The surface that the binder covered on this target, a DUF4279 domain-containing protein from Bradyrhizobium, combined strands bearing aromatic side chains with loops rich in charged and polar residues. The binder was a 72-residue helical minibinder. All structures and binding effects described here were computed, and none was measured.

Target sequence: MSPQLMDIALHISHRTRDLSVICSRLGLTPAIMWTAGDERQTPKGTRIGGRGTGSYCSIPFGRDKREPLAKRIRTVLRRLKPHRRALRTLSATGGPISLFVGWFCDEHAGDTLEFQLLRVAADLRIAIDLNIYVPDSSKTRFRKR

Starting binder sequence: SVKKDLKEVEKLLKKLIDKGFDADDDDYIELNKASQKVKDDPEYKKLIKEAIKFAEIHNYVDISNFLKQLLQ

A model of the two together, with the target as the first chain:
Amino acid sequence: MSPQLMDIALHISHRTRDLSVICSRLGLTPAIMWTAGDERQTPKGTRIGGRGTGSYCSIPFGRDKREPLAKRIRTVLRRLKPHRRALRTLSATGGPISLFVGWFCDEHAGDTLEFQLLRVAADLRIAIDLNIYVPDSSKTRFRKR
Amino acid sequence: SVKKDLKEVEKLLKKLIDKGFDADDDDYIELNKASQKVKDDPEYKKLIKEAIKFAEIHNYVDISNFLKQLLQ
């Protein structure tokens, strides 16, 4: 098995809730966060009109590790299990929760997401958002040359 | 037309991504203006989601965050 570069983050969206309080209570440190009602702006702070209609945060769990996909996901899910009640409450109130997986595949790669892993993700109400990057430019709309 | 407006958004997205970390404020402002014309179209949302994925893989954090904001 060839080594694989993977980026894993927990993405939380919510129509209304301020996610900063929830992340603090859960001991999770987001790399990016905004709250419903925040003024829309460019990265340089120029206001472009309107306010955001939802809250969002992204909590990184690391990249540049070379472990199998299923093992990486199990490790993150295990770290999230103590927060089961909070995560299920967020989901029940309209807060989509996903585990973002950016998977760099420069050759054939695969792994198995076993039943026990899928059962834990479902119990925590966490979708697995698998994003595969193939550096071949054959069909991609966006690319770097 | 919607098709013309979508092509303008795609053009501006490609320009933004090509600049990457060197993107300037006007690039974001232009993209926002073009996006408002088609914001409810399913093809617009698909196009923006594709661009987010590309930006995230390349660590263009400012771009990916701005594009997520546009989807709201």

At the outset, the binder's first and third helices flanked the target's Arg141 and Phe142. Its second and fourth helices met the target loop running from Arg40 to Ile48, and the fourth also reached Trp34 and Tyr56 on the strands. Each candidate was made from the working design, the best one so far, and compared with it.

When K53L/K68F was modeled, the stability of the complex was essentially unaffected. Leu53 left the target's Asn131 for Gly102, Phe104 and Tyr133. Phe68 kept contact with the target's Tyr56 but lost the hydrogen bond to it, and exchanged Trp34 for His11. New nonpolar packing may simply have balanced what was lost, and the starting design stayed in place.

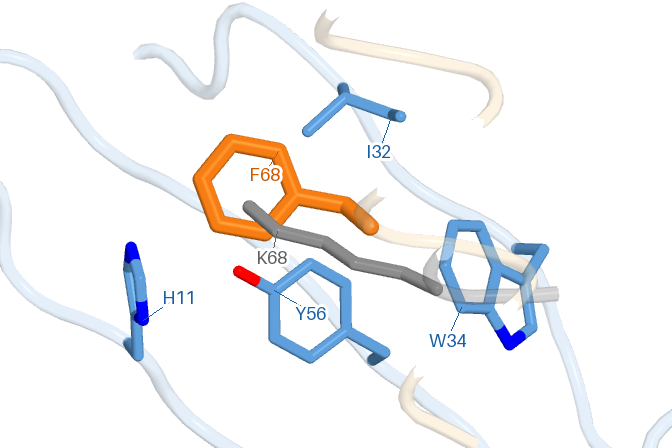
K68F beside the target's His11, Trp34 and Tyr56, with the old side chain in gray, the new one in orange and target residues in blue. Dashes in these pictures mark polar contacts in a single prediction; the text counts only contacts that most of the models share.

Introducing E56K/N65D gave a weaker predicted binder, which was set aside. Lys56 still lay against the target's Phe100 and added a backbone hydrogen bond to Arg63, while Asp65 remained on the target's Ile32. The contacts did not explain the decline, although a charge beside nonpolar Ile32 could have been costly.

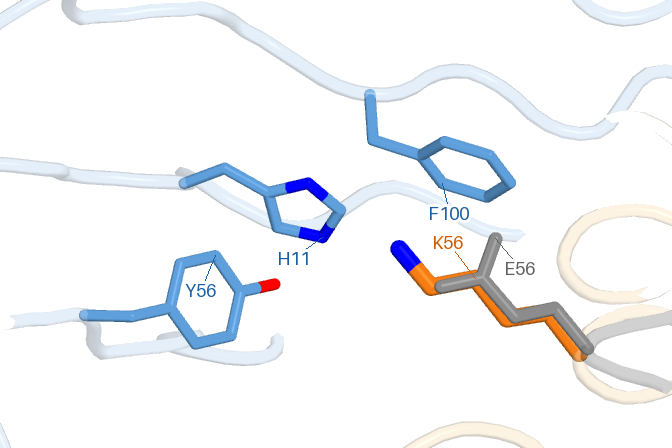
E56K with the target's His11, Tyr56 and Phe100.

For L13R/F66Y, binding was expected to be far weaker than the working design's. No reliable pose emerged, and the pair was dropped. Leu13 had rested on the target's Phe142, and Phe66 on Thr42, Pro43 and Ile48. Either a charge or an added hydroxyl might have disrupted these close-packed sites.

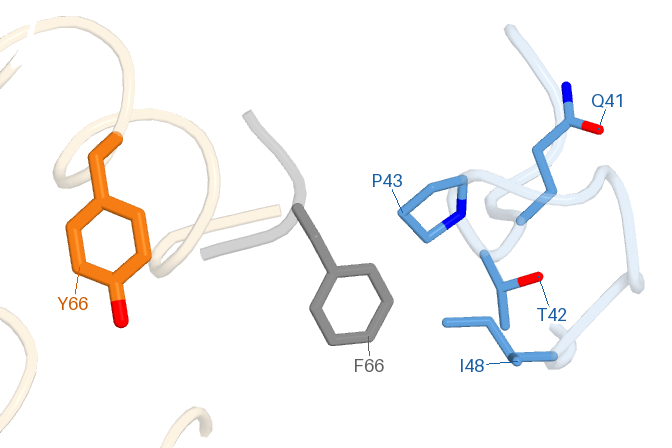
F66Y, laid onto the earlier design's pose, with the target's Thr42, Pro43 and Ile48.

Against the working design, D25E/Y60N came out about equal in predicted binding and was not kept. Glu25 preserved the aspartate's hydrogen bonds to the target's Thr42 and Thr46 and added one to the Lys44 backbone, so either carboxylate seemed to suit this loop. Asn60 gave up only a glancing contact with the target's Lys144.

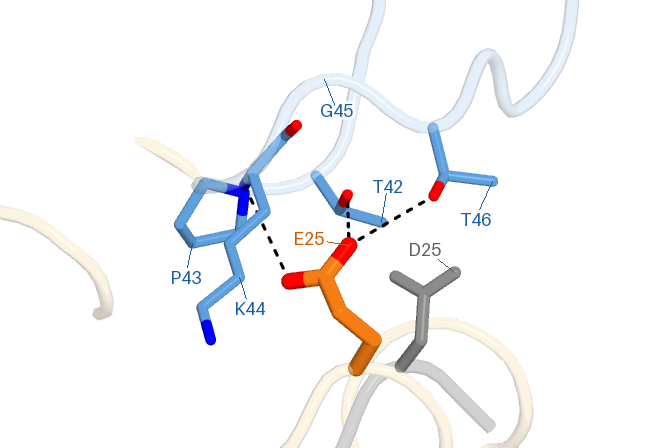
D25E with the target's Thr42, Lys44 and Thr46.

Modeling D18E/F54Y left the complex about as stable as before. Tyr54 retained the aromatic packing on the target's Phe142 and Arg143, and traded packing on Lys144 for a hydrogen bond to its backbone. Glu18 lost a faint contact with the target's Arg143. Neither conservative mutation was adopted.

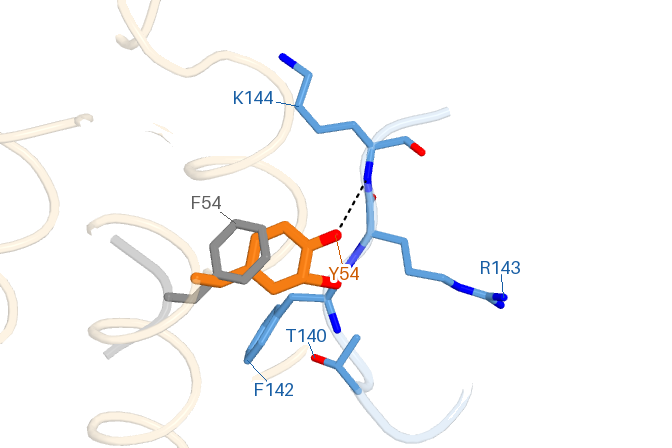
F54Y with the target's Phe142, Arg143 and Lys144.

With K14V/Y60Q, the binder was predicted to bind much like the working design, which was retained. Val14 no longer reached the target's Arg141 but still met Phe142, suggesting that a short hydrocarbon could stand in for the lysine's stem. Gln60, like the tyrosine, only grazed the target's Lys144.

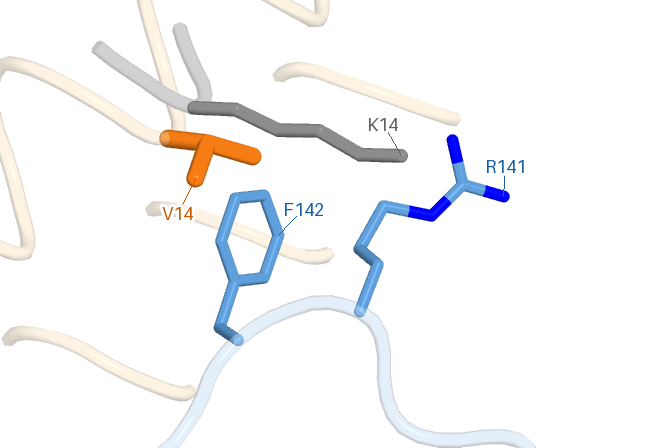
K14V with the target's Arg141 and Phe142.

The expected binding of E10S/L47D was on par with the working design's. Ser10 lost the salt bridge to the target's Arg141, and Asp47 lost the leucine's packing on Arg141 and Phe142. The binder's Glu50 also lost its salt bridge to Arg141. These contacts were apparently dispensable, but removing them brought no gain, and the original residues stayed.

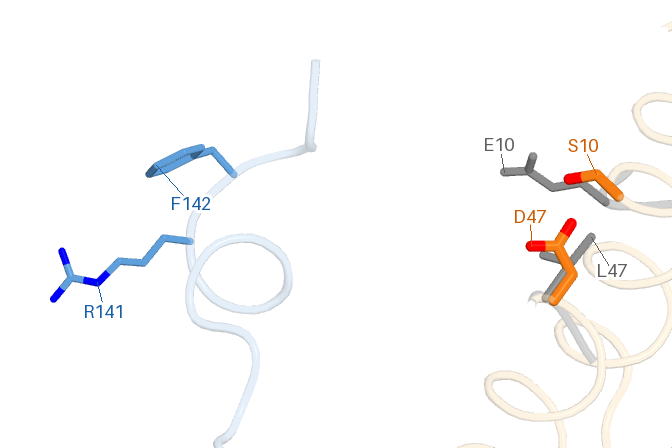
E10S/L47D with the target's Arg141 and Phe142.

In the computed comparison, N32T/K68L drew level with the working design and went no further. Thr32 kept contact with the target's Ile48 but lost the hydrogen bond to Arg40. Leu68 lay on the target's Trp34 and Tyr56 without the lysine's hydrogen bond, implying that this aromatic patch did not require a charged partner.

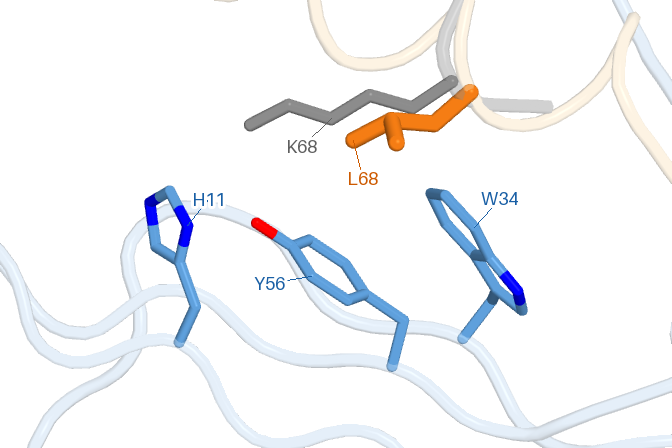
K68L with the target's His11, Trp34 and Tyr56.

When Q69D/Q72R was modeled, the complex was neither clearly stabilized nor destabilized. Asp69 replaced a hydrogen bond to the target's Gln41 backbone with a salt bridge to Arg40. Arg72 stayed against the target's Trp34 but moved its hydrogen bond from that residue to the Gly54 backbone. The exchanges seemed to cancel, and neither was carried forward.

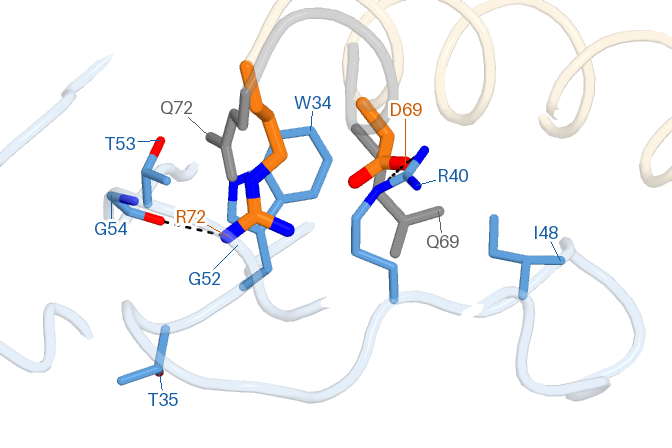
Q69D/Q72R with the target's Trp34, Arg40, Gly52 and Gly54.

Substituting K53Q/K68M produced a predicted binder of much the same strength, again not retained. Gln53 added hydrogen bonds to the backbone of the target's Asn131 and Ile132, while Met68 kept only the packing on Tyr56. Extra hydrogen bonds need not pay, since they often replace bonds to water.

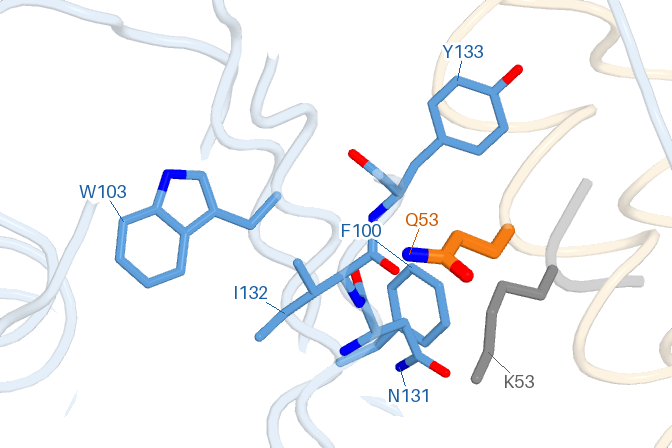
K53Q with the target's Asn131, Ile132 and Tyr133.

For N59E/L70N, binding was expected to be far stronger, and this candidate became the working design. Where Asn59 had only brushed the target's Arg63, Glu59 formed a salt bridge. Leu70 had made no lasting contact, whereas Asn70 lay against the target's Arg40 and Ile48, hydrogen-bonded to the Gln41 backbone, and bonded to Arg40 through its own backbone. The binder's Gln69 meanwhile gave up its bond to Gln41 and settled on Trp34. Two largely idle positions had found complementary partners, which plausibly explained the gain.

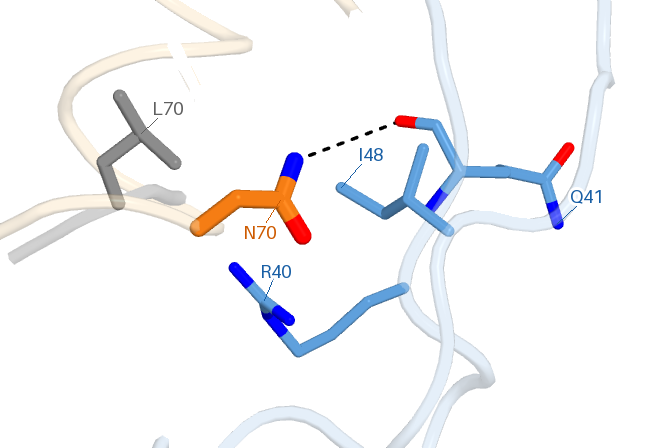
L70N with the target's Arg40, Gln41 and Ile48.

Compared with this new working design, L13R/V61P fell far behind in predicted binding and was discarded. No dependable pose was found. Val61 had scarcely met the target's Ile32, but proline can distort a helix. Arg13 had now appeared in two such collapses, hinting that the site against the target's Phe142 needed a nonpolar residue, although it was never tested alone.

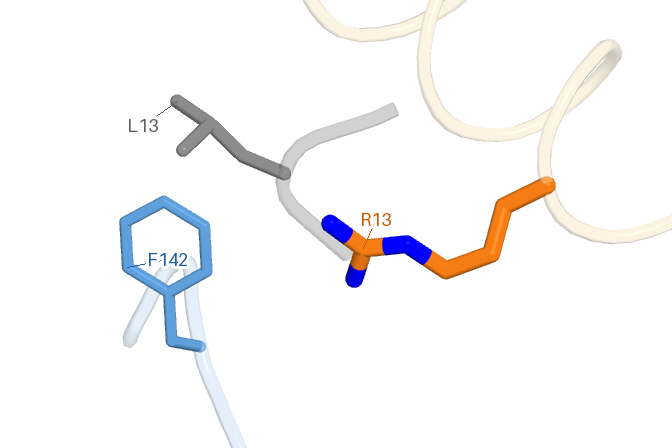
L13R, laid onto the earlier design's pose, with the target's Phe142.

In the model of N65F/Q69S, the complex was greatly destabilized, and the pair was rejected. Phe65 lay on the target's Ile32 and Trp34 as the asparagine had, but the short Ser69 largely lost hold of Trp34. The binder's Asn70 lost its packing on Arg40 and its bond to the Gln41 backbone, though it still hydrogen-bonded to Arg40. The changed side-chain sizes may have shifted the fourth helix against that loop.

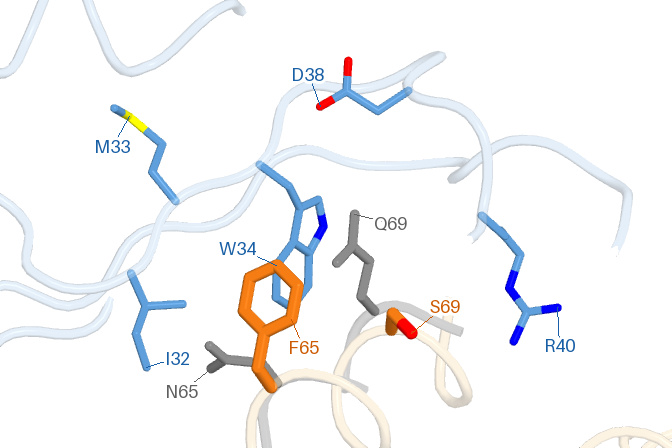
N65F/Q69S with the target's Ile32, Trp34 and Arg40.

Exchanging two glutamates in E56A/E59L left predicted binding about unchanged, and both glutamates were kept. Ala56 lost contact with the target's Phe100, and Leu59 lay against Arg63 without a salt bridge. That bridge thus seemed inessential, pointing indirectly to Asn70 as the larger contributor to the earlier gain.

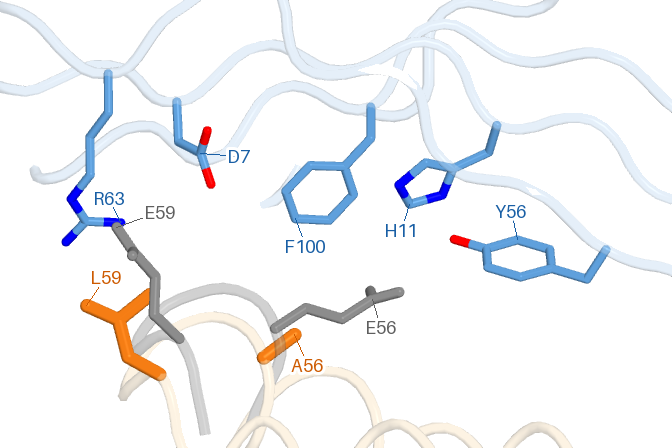
E56A/E59L with the target's Arg63 and Phe100.

Y28D/E56Q was expected to bind far more weakly than the working design and was abandoned. The model gave no trustworthy pose. Tyr28 had covered the target's Thr42 and Pro43, a role that a small, charged aspartate could hardly fill. Because position 56, beside the target's Phe100, had tolerated alanine, the lost ring was the likelier cause.

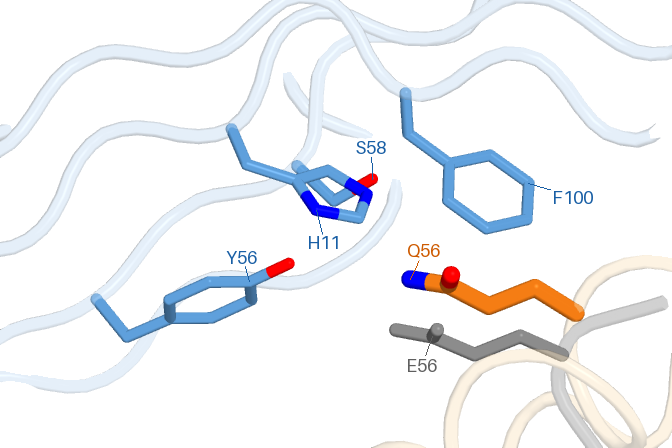
E56Q with the target's His11, Tyr56 and Phe100.

Set against the working design, H58E/N70H placed lower for predicted binding and was not adopted. Glu58 gained a salt bridge to the target's Lys144 but lost contact with Tyr133. His70 kept the hydrogen bonds to the target's Arg40 and Gln41 but lost Ile48, and the binder's Phe66 came off Pro43. The lost packing may have outweighed the new charge pair.

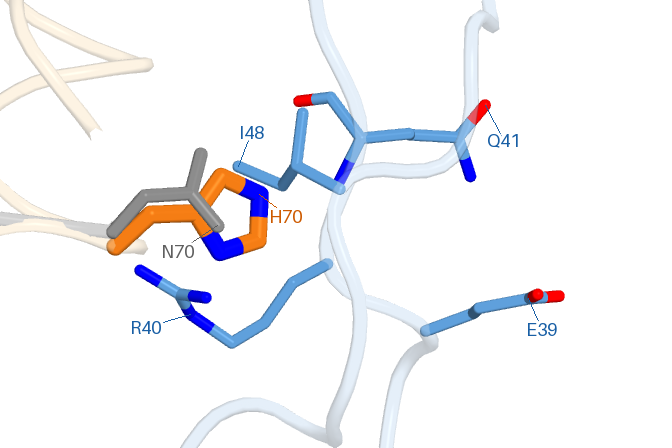
N70H with the target's Arg40, Gln41 and Ile48.

When I57K/Q69R was modeled, the complex was stabilized, and the candidate became the working design. Lys57 kept the isoleucine's packing on the target's Phe104 and Tyr133, while adding a hydrogen bond to the Val134 backbone and a salt bridge to Asp136. Arg69 likewise stayed on the target's Trp34 and reached Asp38. Both long side chains appeared to serve twice, covering aromatic rings while pairing their charged tips with aspartates, though their separate contributions were unresolved.

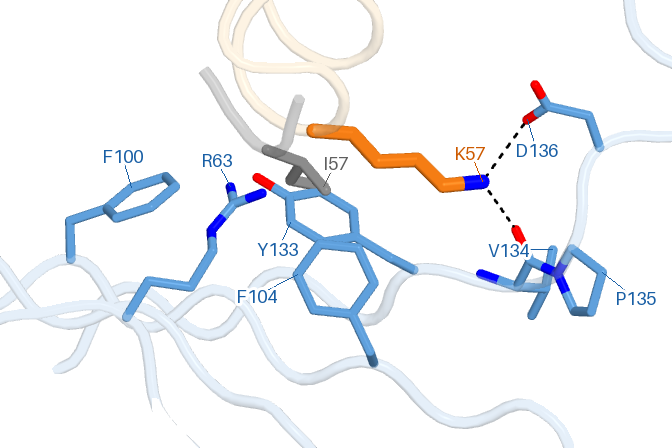
I57K with the target's Phe104, Tyr133, Val134 and Asp136.

The best design overall therefore carried I57K/N59E/Q69R/L70N. It was predicted to bind far better than the starting design, with a confidently modeled interface.

Final binder sequence: SVKKDLKEVEKLLKKLIDKGFDADDDDYIELNKASQKVKDDPEYKKLIKEAIKFAEKHEYVDISNFLKRNLQ

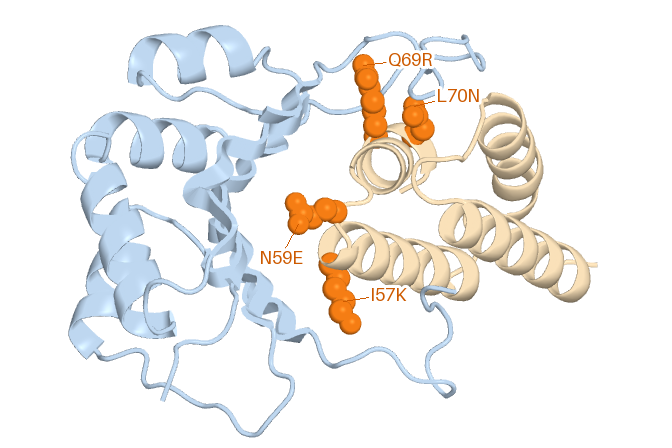
The final complex, with the target in pale blue, the binder in pale orange and the side chains that differ from the start as orange spheres.

The predictions favored a binder that kept nonpolar or aromatic side chains at Leu13, against the target's Phe142, and at Tyr28 and Phe66, against the loop around Thr42 and Pro43. To these they added a compact polar residue, Asn70, beside the target's Arg40, Gln41 and Ile48, and long basic residues at 57 and 69 that crossed aromatic surfaces to reach Asp136 and Asp38. Either acid served at binder position 25, and either phenylalanine or tyrosine at 54. Positions 10, 14, 47, 53, 59, 60 and 68 accepted varied chemistry.

Because mutations came in pairs, the warnings remained inferences. The models argued chiefly against charges at binder positions 13 and 28, and more tentatively against proline in the fourth helix, a hydroxyl on Phe66, an acid or a bulky ring in place of Asn65, and serine at 69. New polar contacts were favored where the existing packing survived.